A tryptophan one residue from the end of the chain is the landmark of this binding site. It lies beside a greasy helical surface edged with acidic side chains, on a metallopeptidase family protein from Actinomycetota.

Target sequence: MVDVTPEEFEELVADALDEVPPDLLDLLDNVVFLVEDEAPADDPDLLGLYEGIPQTERDAGWGLANLPDTIRLFRGPLTRMCEDREDLREEVVITVVHEIAHHFGIDEQALHDLGWG

Starting design, a 91-residue minibinder: RILLLRRNSQYAEHPRDRGPSEEEIRRRIRLVLRAMIQIKINFIKNTSSSRRRRKKIETLKRLIKYLKRQADDEDEAFLEAAYREYERLRQ

Computed backbone of the complex, before any changes:
Amino acid sequence: MVDVTPEEFEELVADALDEVPPDLLDLLDNVVFLVEDEAPADDPDLLGLYEGIPQTERDAGWGLANLPDTIRLFRGPLTRMCEDREDLREEVVITVVHEIAHHFGIDEQALHDLGWG
Amino acid sequence: RILLLRRNSQYAEHPRDRGPSEEEIRRRIRLVLRAMIQIKINFIKNTSSSRRRRKKIETLKRLIKYLKRQADDEDEAFLEAAYREYERLRQ
């Protein structure tokens, strides 16, 4: 397990995101990347999570309710599975791309068979 | 917390806006696969462990084959370049 502070994790995530091709990120409507210390209690080993905001929560004006989707990264699970900071940086990139791919319909088995999951 | 906001200037003004067509979904999948291939190539270049690098090279080959099965004419130049890089890296 690799030891990083929350601040060090945030910097590592920012650096890892620079490795994601911009064309891939452009596929996402308004997206926000968030970091958390731990995954939800009912899924404590979860590495990341893509969430969209339901259309039904938008104001009648439509433009006022264009809230971003979120991708959350969980420091605890990620650091516990990694041997060093290089491993952690790669795993962060893998996790981000995994959530995007899953969101666009590449199923979990395909991601696993391709070494992305 | 890290906050990276990407603003899409397009958003739905009409309540009946449906989501992407099936053709658009397939295009997005191909773009994801291209990104995966590019990222994996970069990982291999930065991996010193022979065991880890060999495993990544095997994964890269599978990614290239998977994209090839889904490819459109516009992906041919990318696939050619990706396969050439795979051959170079496996040396």
């Amino acid at each position: 397990m690799v030891d990083v502070t929350p601040e060090e994790f945030e910097e590592l995530v920012a650096d890892a995101l620079d490795e994601v091709p911009p064309d891939l990120l452009d596929l996402l409507d308004n997206v926000v990347f968030l970091v958390e210390d731990e995954a939800p209690a009912d899924d404590p080993d979860l590495l990341g999570l893509y969430e969209g905001i339901p259309q039904t929560e938008r104001d009648a004006g439509w433009g006022l309710a264009n809230l971003p989707d979120t991708i959350r990264l969980f420091r605890g699970p990620l650091t516990r599975m990694c041997e060093d900071r290089e491993d952690l940086r790669e795993e962060v990139v893998i996790t981000v791309v995994h959530e995007i791919a899953h969101h666009f319909g590449i199923d979990e088995q395909a991601l696993h068979d391709l070494g992305w999951g | 917390r890290i906050l990276l906001l990407r603003r899409n200037s397009q958003y739905a003004e009409h309540p009946r806006d449906r989501g992407p067509s099936e053709e658009e979904i397939r295009r997005r999948i191909r773009l994801v696969l291209r990104a995966m291939i590019q990222i994996k190539i970069n990982f291999i270049k930065n991996t010193s462990s022979s065991r880890r690098r060999r495993k990544k090279i095997e994964t890269l080959k599978r990614l290239i084959k998977y994209l090839k099965r889904q490819a459109d004419d516009e992906d041919e130049a990318f696939l050619e370049a990706a396969y050439r890089e795979y051959e170079r890296l496996r040396q």

The binder's first helix lies across the greasy surface, its second helix passes that tryptophan, the target's W116, and its N-terminal strand runs alongside the target strand containing F33. All structures and outcomes here are computed from models of the complex, and none is measured. Each candidate is built from the current lead, initially the starting design, and compared with it.

## Candidate 1: N8Y, R28L, L63Y

Binder N8, in a loop, hydrogen-bonds to target D29. R28, on the first helix, rests against target L27 and F104, and L63, on the second, against target L114 and W116. Replacing all three gives a far poorer predicted binder, which is dropped. The model cannot place it reliably, so its contacts are unknown. A lost hydrogen bond or crowding near W116 could be responsible, but the substitutions cannot be separated.

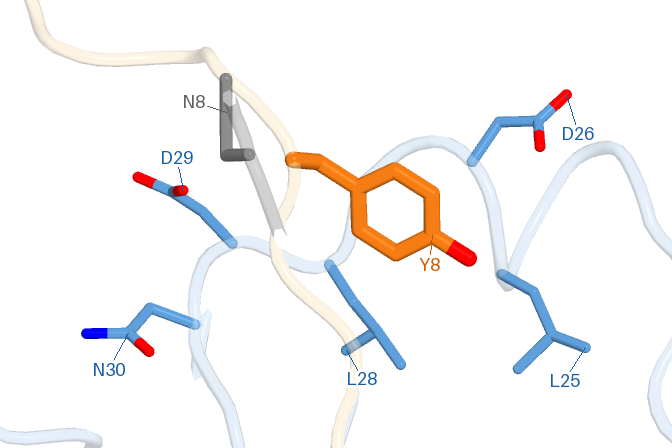
N8Y near target D26, D29 and N30, with the old side chain gray, the new one orange and target residues blue. Only one of the repeated predictions is pictured each time, with dashes for its possible hydrogen bonds; the text counts only contacts that most of the models share.

## Candidate 2: R62K

Binder R62, on the second helix, donates a hydrogen bond to the backbone of target D113. With lysine there, the design scores level with the current lead, which stays. K62 only grazes target D113 and L114, suggesting that the hydrogen bond contributes little.

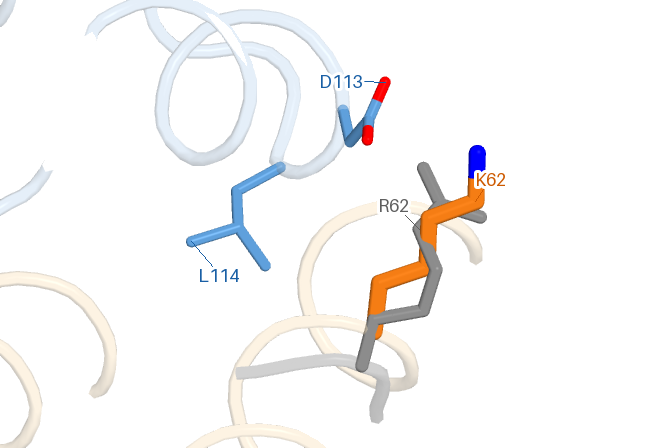
R62K beside target D113 and L114.

## Candidate 3: L33M, M36L, F43R

All three sit on the binder's first helix. L33 skims target I106 and L114, M36 contacts target V97 and W116, and F43 covers target E90, V93 and I94. The combination is computed to be strongly unfavorable and is discarded. No trustworthy binding geometry emerges. Putting a charge against V93 and I94 is a plausible cause, though exchanging flexible methionine for branched leucine at 36 could also spoil the fit.

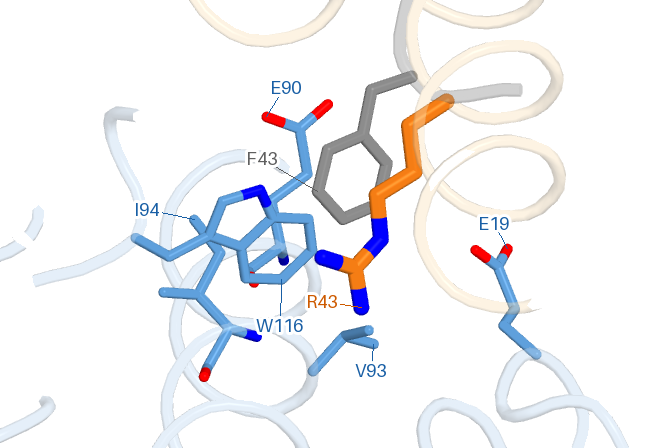
F43R, with the variant laid onto the earlier design's pose, among target E90, V93, I94 and W116.

## Candidate 4: T59V

Binder T59, on the second helix, lies against target G115. Valine here is predicted to boost binding, and this becomes the current lead. V59 makes only glancing contact with target L114, while distant binder R1 trades a backbone hydrogen bond to target E10 for a salt bridge. The local contacts don't explain the gain. Swapping a hydroxyl for a methyl may suit the nonpolar surroundings and slightly favor the helix.

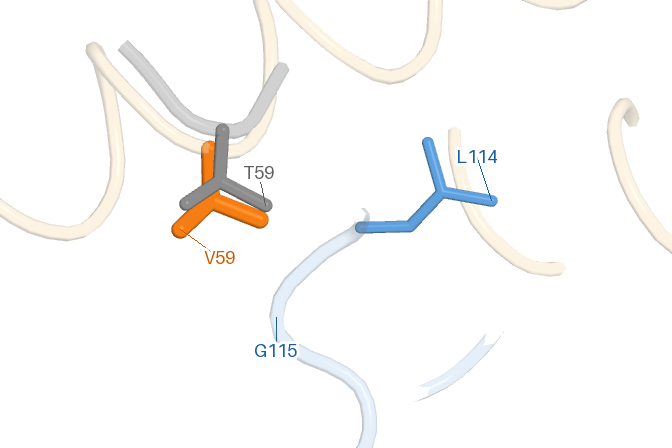
T59V next to target L114 and G115.

## Candidate 5: L5Q, R7S

Binder L5, on the strand, brushes target V31 and V32, while R7 in the following loop touches target L25 and forms a salt bridge with D26. The pair is computed to be neutral and is not kept. Q5 hydrogen-bonds to target N30 and leans on V32, whereas S7 hardly reaches target D29 and N30. The gain and loss may cancel, or both may be minor.

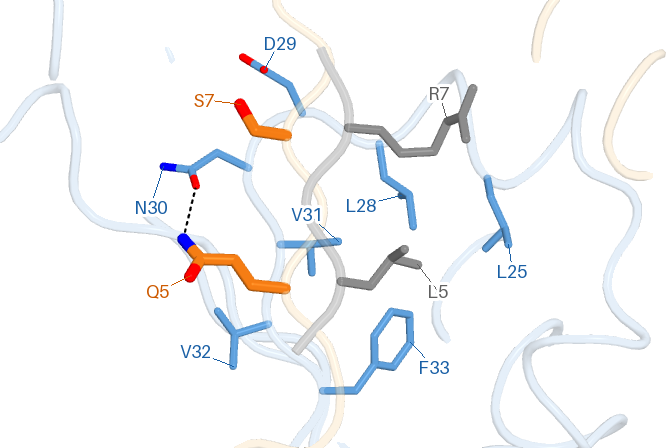
L5Q and R7S along target L25, D29, N30 and V32.

## Candidate 6: I25K, N46R

On the binder's first helix, I25 has marginal contact with target F104, as N46 does with target E86. Together the substitutions are expected to help, and both are carried forward. K25 finds no lasting partner, but R46 forms salt bridges with target E19 and E86, despite the like charge of target R89 nearby. Added positive charge plausibly suits this acidic target, although neither substitution is tested alone.

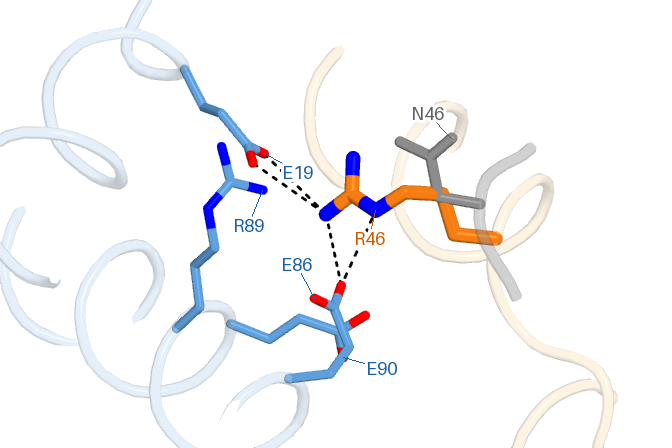
N46R among target E19, E86, R89 and E90.

## Candidate 7: R62K

In the current lead, binder R62 both hydrogen-bonds to the target D113 backbone and lies against L114. Lysine leaves predicted binding essentially unchanged, so arginine stays. K62 keeps only the L114 contact, which the nonpolar stem of either side chain can presumably supply.

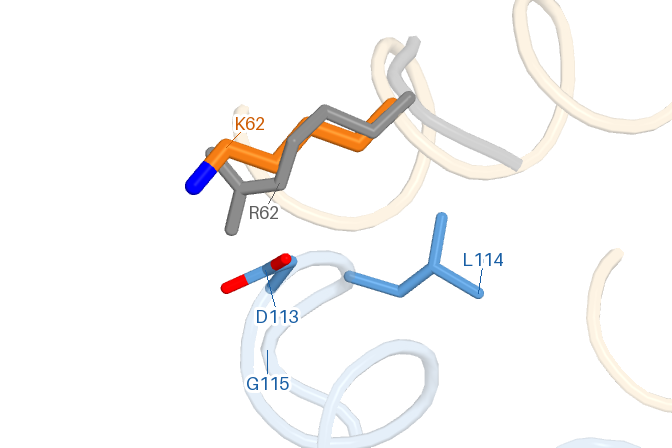
R62K with target D113, L114 and G115.

## Candidate 8: L3I, L5Y, L63T

On the binder strand, L3 only skims target V32, F33 and L34, and L5 now sits against target L17 and F33. L63 on the second helix contacts target L114 and W116. This candidate is a better predicted binder and takes over as the current lead.

I3 nestles among target E10, V13, A14, F33 and V35, and pairs with the F33 backbone. Y5 hydrogen-bonds to target N30 and rests on V32, leaving binder L4 to cover target L17 and F33. T63 hydrogen-bonds to target W116, while binder R62 loses its bond to target D113. Beta-branched isoleucine favors strands and may seat this one better, and threonine offers the indole a polar partner, but the credit cannot be divided.

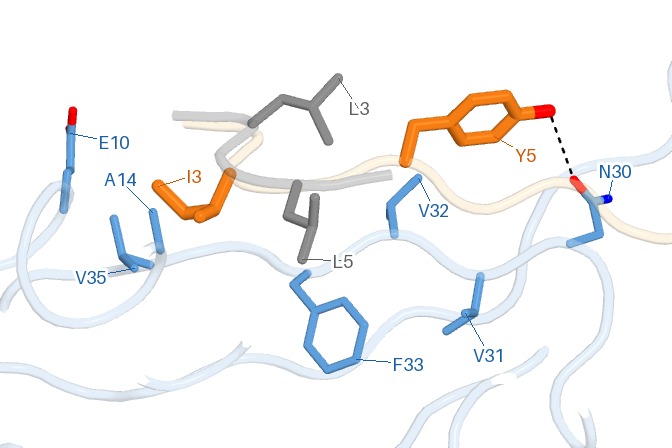
L3I and L5Y against target E10, A14, N30, V32, F33 and V35.

## Candidate 9: R18E

Binder R18 is a loop residue with no persistent target contact. Reversing its charge is expected neither to help nor to hurt, and the current lead stands. E18 also stays clear of the target, which probably explains the tolerance.

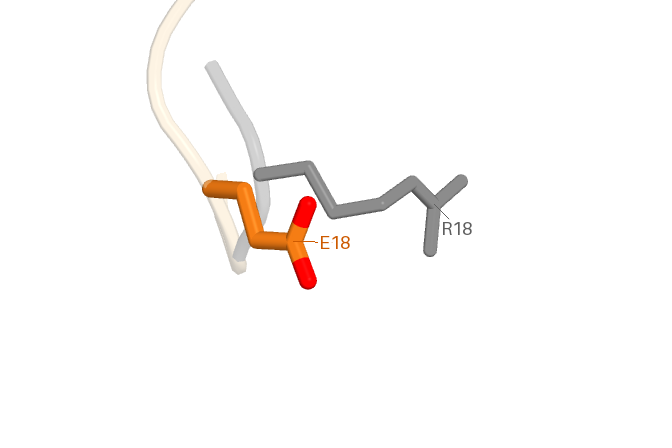
R18E, with no target residue close enough to be drawn.

## Candidate 10: R6I, H14N, R62K

Binder R6, on the strand, touches target L25, hydrogen-bonds to its backbone, forms a salt bridge with D26 and pairs with the V31 backbone. Loop residue H14 has no regular partner, and R62 lies against target L114. The candidate scores about even with the current lead and is set aside. I6 contacts target L25, L28 and F33 and pairs with the N30 and V31 backbone, so nonpolar packing may compensate for the lost polar bonds. N14 remains unengaged, and K62 keeps L114 while hydrogen-bonding to the target D113 backbone.

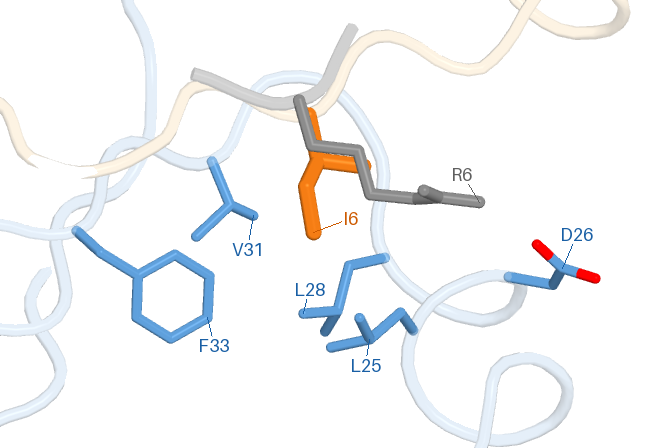
R6I near target L25, D26, L28, V31 and F33.

## Candidate 11: R6I, S9A

Binder R6 again gives up its side-chain bonds to target L25 and D26, this time along with S9, a loop residue without stable target contacts. The result is an equivalent predicted binder, and neither substitution is adopted. I6 settles against target L25, L28 and F33, A9 finds no partner, and binder R7 gains a salt bridge with target D29. The same exchange of polar for nonpolar contacts seems to apply.

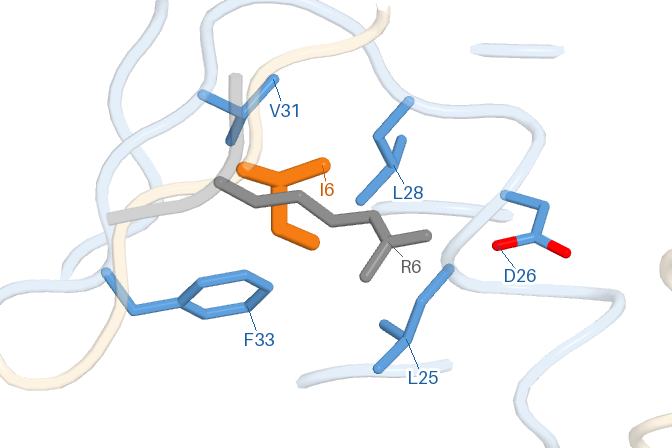
R6I with target L25, D26, L28 and F33.

## Candidate 12: D17A

Binder D17, in the loop, makes no sustained contact with the target. Alanine is computed to make no real difference and is not retained. A17 just brushes target A60, probably too lightly to matter.

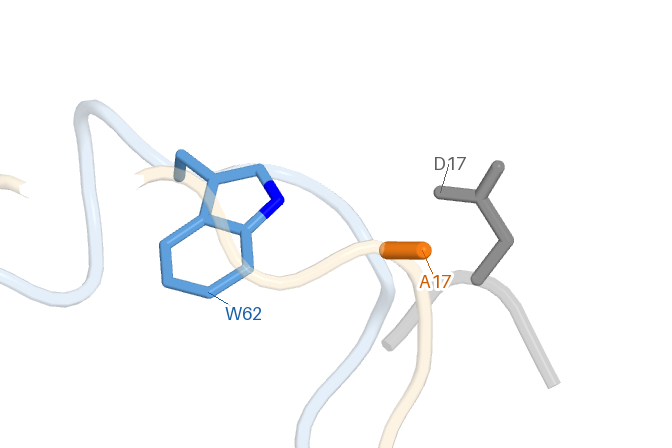
D17A in the vicinity of target W62.

## Candidate 13: R6I

Here the only change is to binder R6, the partner of target L25, D26 and V31. It scores on a par with the current lead, so R6 remains. I6 again meets target L25, L28 and F33 and preserves the backbone pairing. In isolation, this supports the idea that the D26 salt bridge is replaceable.

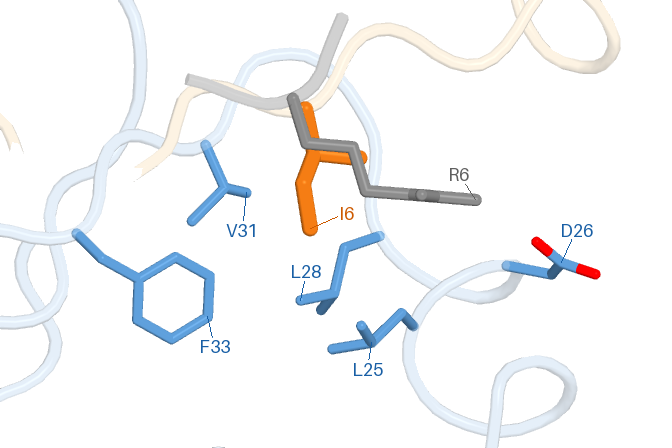
R6I beside target L25, D26, L28 and V31.

## Candidate 14: Y5L, R46N, Q70M

Two substitutions restore starting residues: binder Y5 contacts target N30 and V32, and R46 now forms a salt bridge with target E19. The third replaces Q70, on the second helix, which has no consistent contact. Predicted binding holds steady, and the current lead is unchanged. L5 keeps V32, N46 scarcely reaches target E86, and M70 stays unengaged. Unless effects cancel, neither Y5 nor R46 is essential here, which cautions against crediting them with the earlier gains.

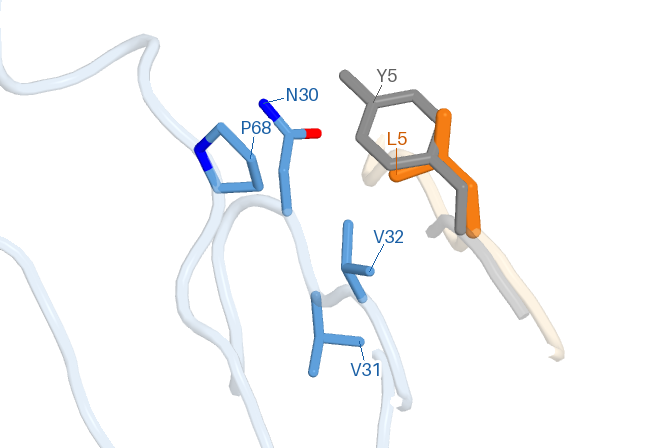
Y5L next to target N30, V31 and V32.

## Candidate 15: N42R

Binder N42, on the first helix, has no steady partner on the target. Arginine is computed to be neutral and is left out. R42 hydrogen-bonds to the target E19 backbone, but binder Y5 and R6 lose hydrogen bonds to target N30 and L25. Such peripheral bonds may be worth little against competing water.

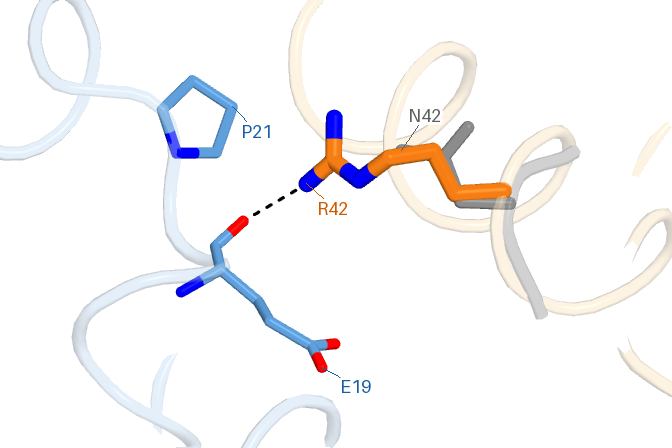
N42R near target E19 and P21.

## Candidate 16: A35V, M36F, V59F

On the binder's first helix, A35 fits against target P21 and L24, and M36 against target V97 and W116. V59, on the second, now contacts target G115 and W116. Enlarging all three is predicted to diminish binding sharply, and the candidate is dropped.

V35 keeps the same partners, F36 additionally reaches target A101, L111 and L114, and F59 lies on target L114 and G115. Meanwhile binder V32 loses target L24 but gains I106, which binder L33 loses. The extra contacts don't account for the decline. The added bulk may force the helices out of a snug fit, though no single substitution can be blamed.

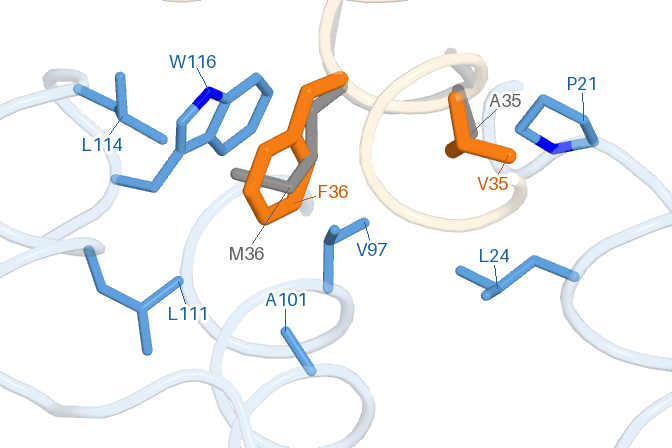
M36F and A35V among target P21, L24, V97, L111 and W116.

## What this target wants

The best design overall is candidate 8, carrying L3I, L5Y, I25K, N46R, T59V and L63T. It scores far above the start, with a confidently modelled interface.

Final sequence: RIILYRRNSQYAEHPRDRGPSEEEKRRRIRLVLRAMIQIKINFIKRTSSSRRRRKKIEVLKRTIKYLKRQADDEDEAFLEAAYREYERLRQ

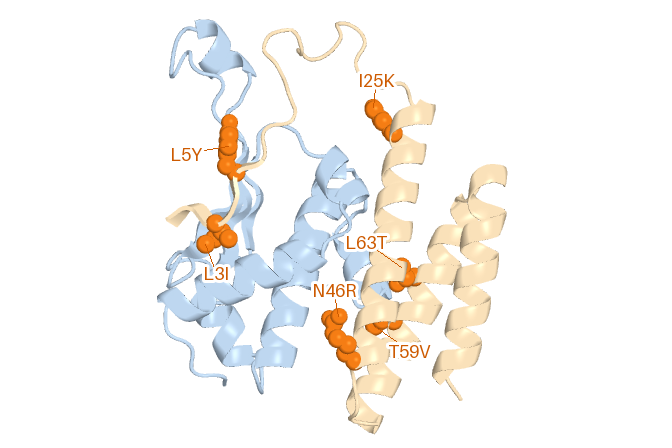
The final complex, with the target pale blue, the binder pale orange and side chains that differ from the start as orange spheres.

The predictions favor a nonpolar face on the binder's first helix: V32 against target L24 and A101, small A35 against P21 and L24, flexible M36 and aliphatic I39 against W116, and aromatic F43 over V93 and I94. Near target W116, they favor compact side chains on the second helix, with valine at 59 having the only isolated gain and threonine at 63 supplying a hydrogen bond.

The binder strand is best modelled pairing with target V31, F33 and V35, with nonpolar I3 and L4 covering the adjacent surface. Basic binder residues R1, R52 and K56 meet target E10, E83 and E90 at the rim. Binder positions 5, 6, 42, 46 and 62 tolerate the alternatives tried, as do loop positions 9, 14, 17 and 18.

The predictions argue against adding bulk at binder positions 35, 36 and 59 together. Arginine at 43 and tyrosine at 63 also deserve caution, though each appears only within a strongly unfavorable combination.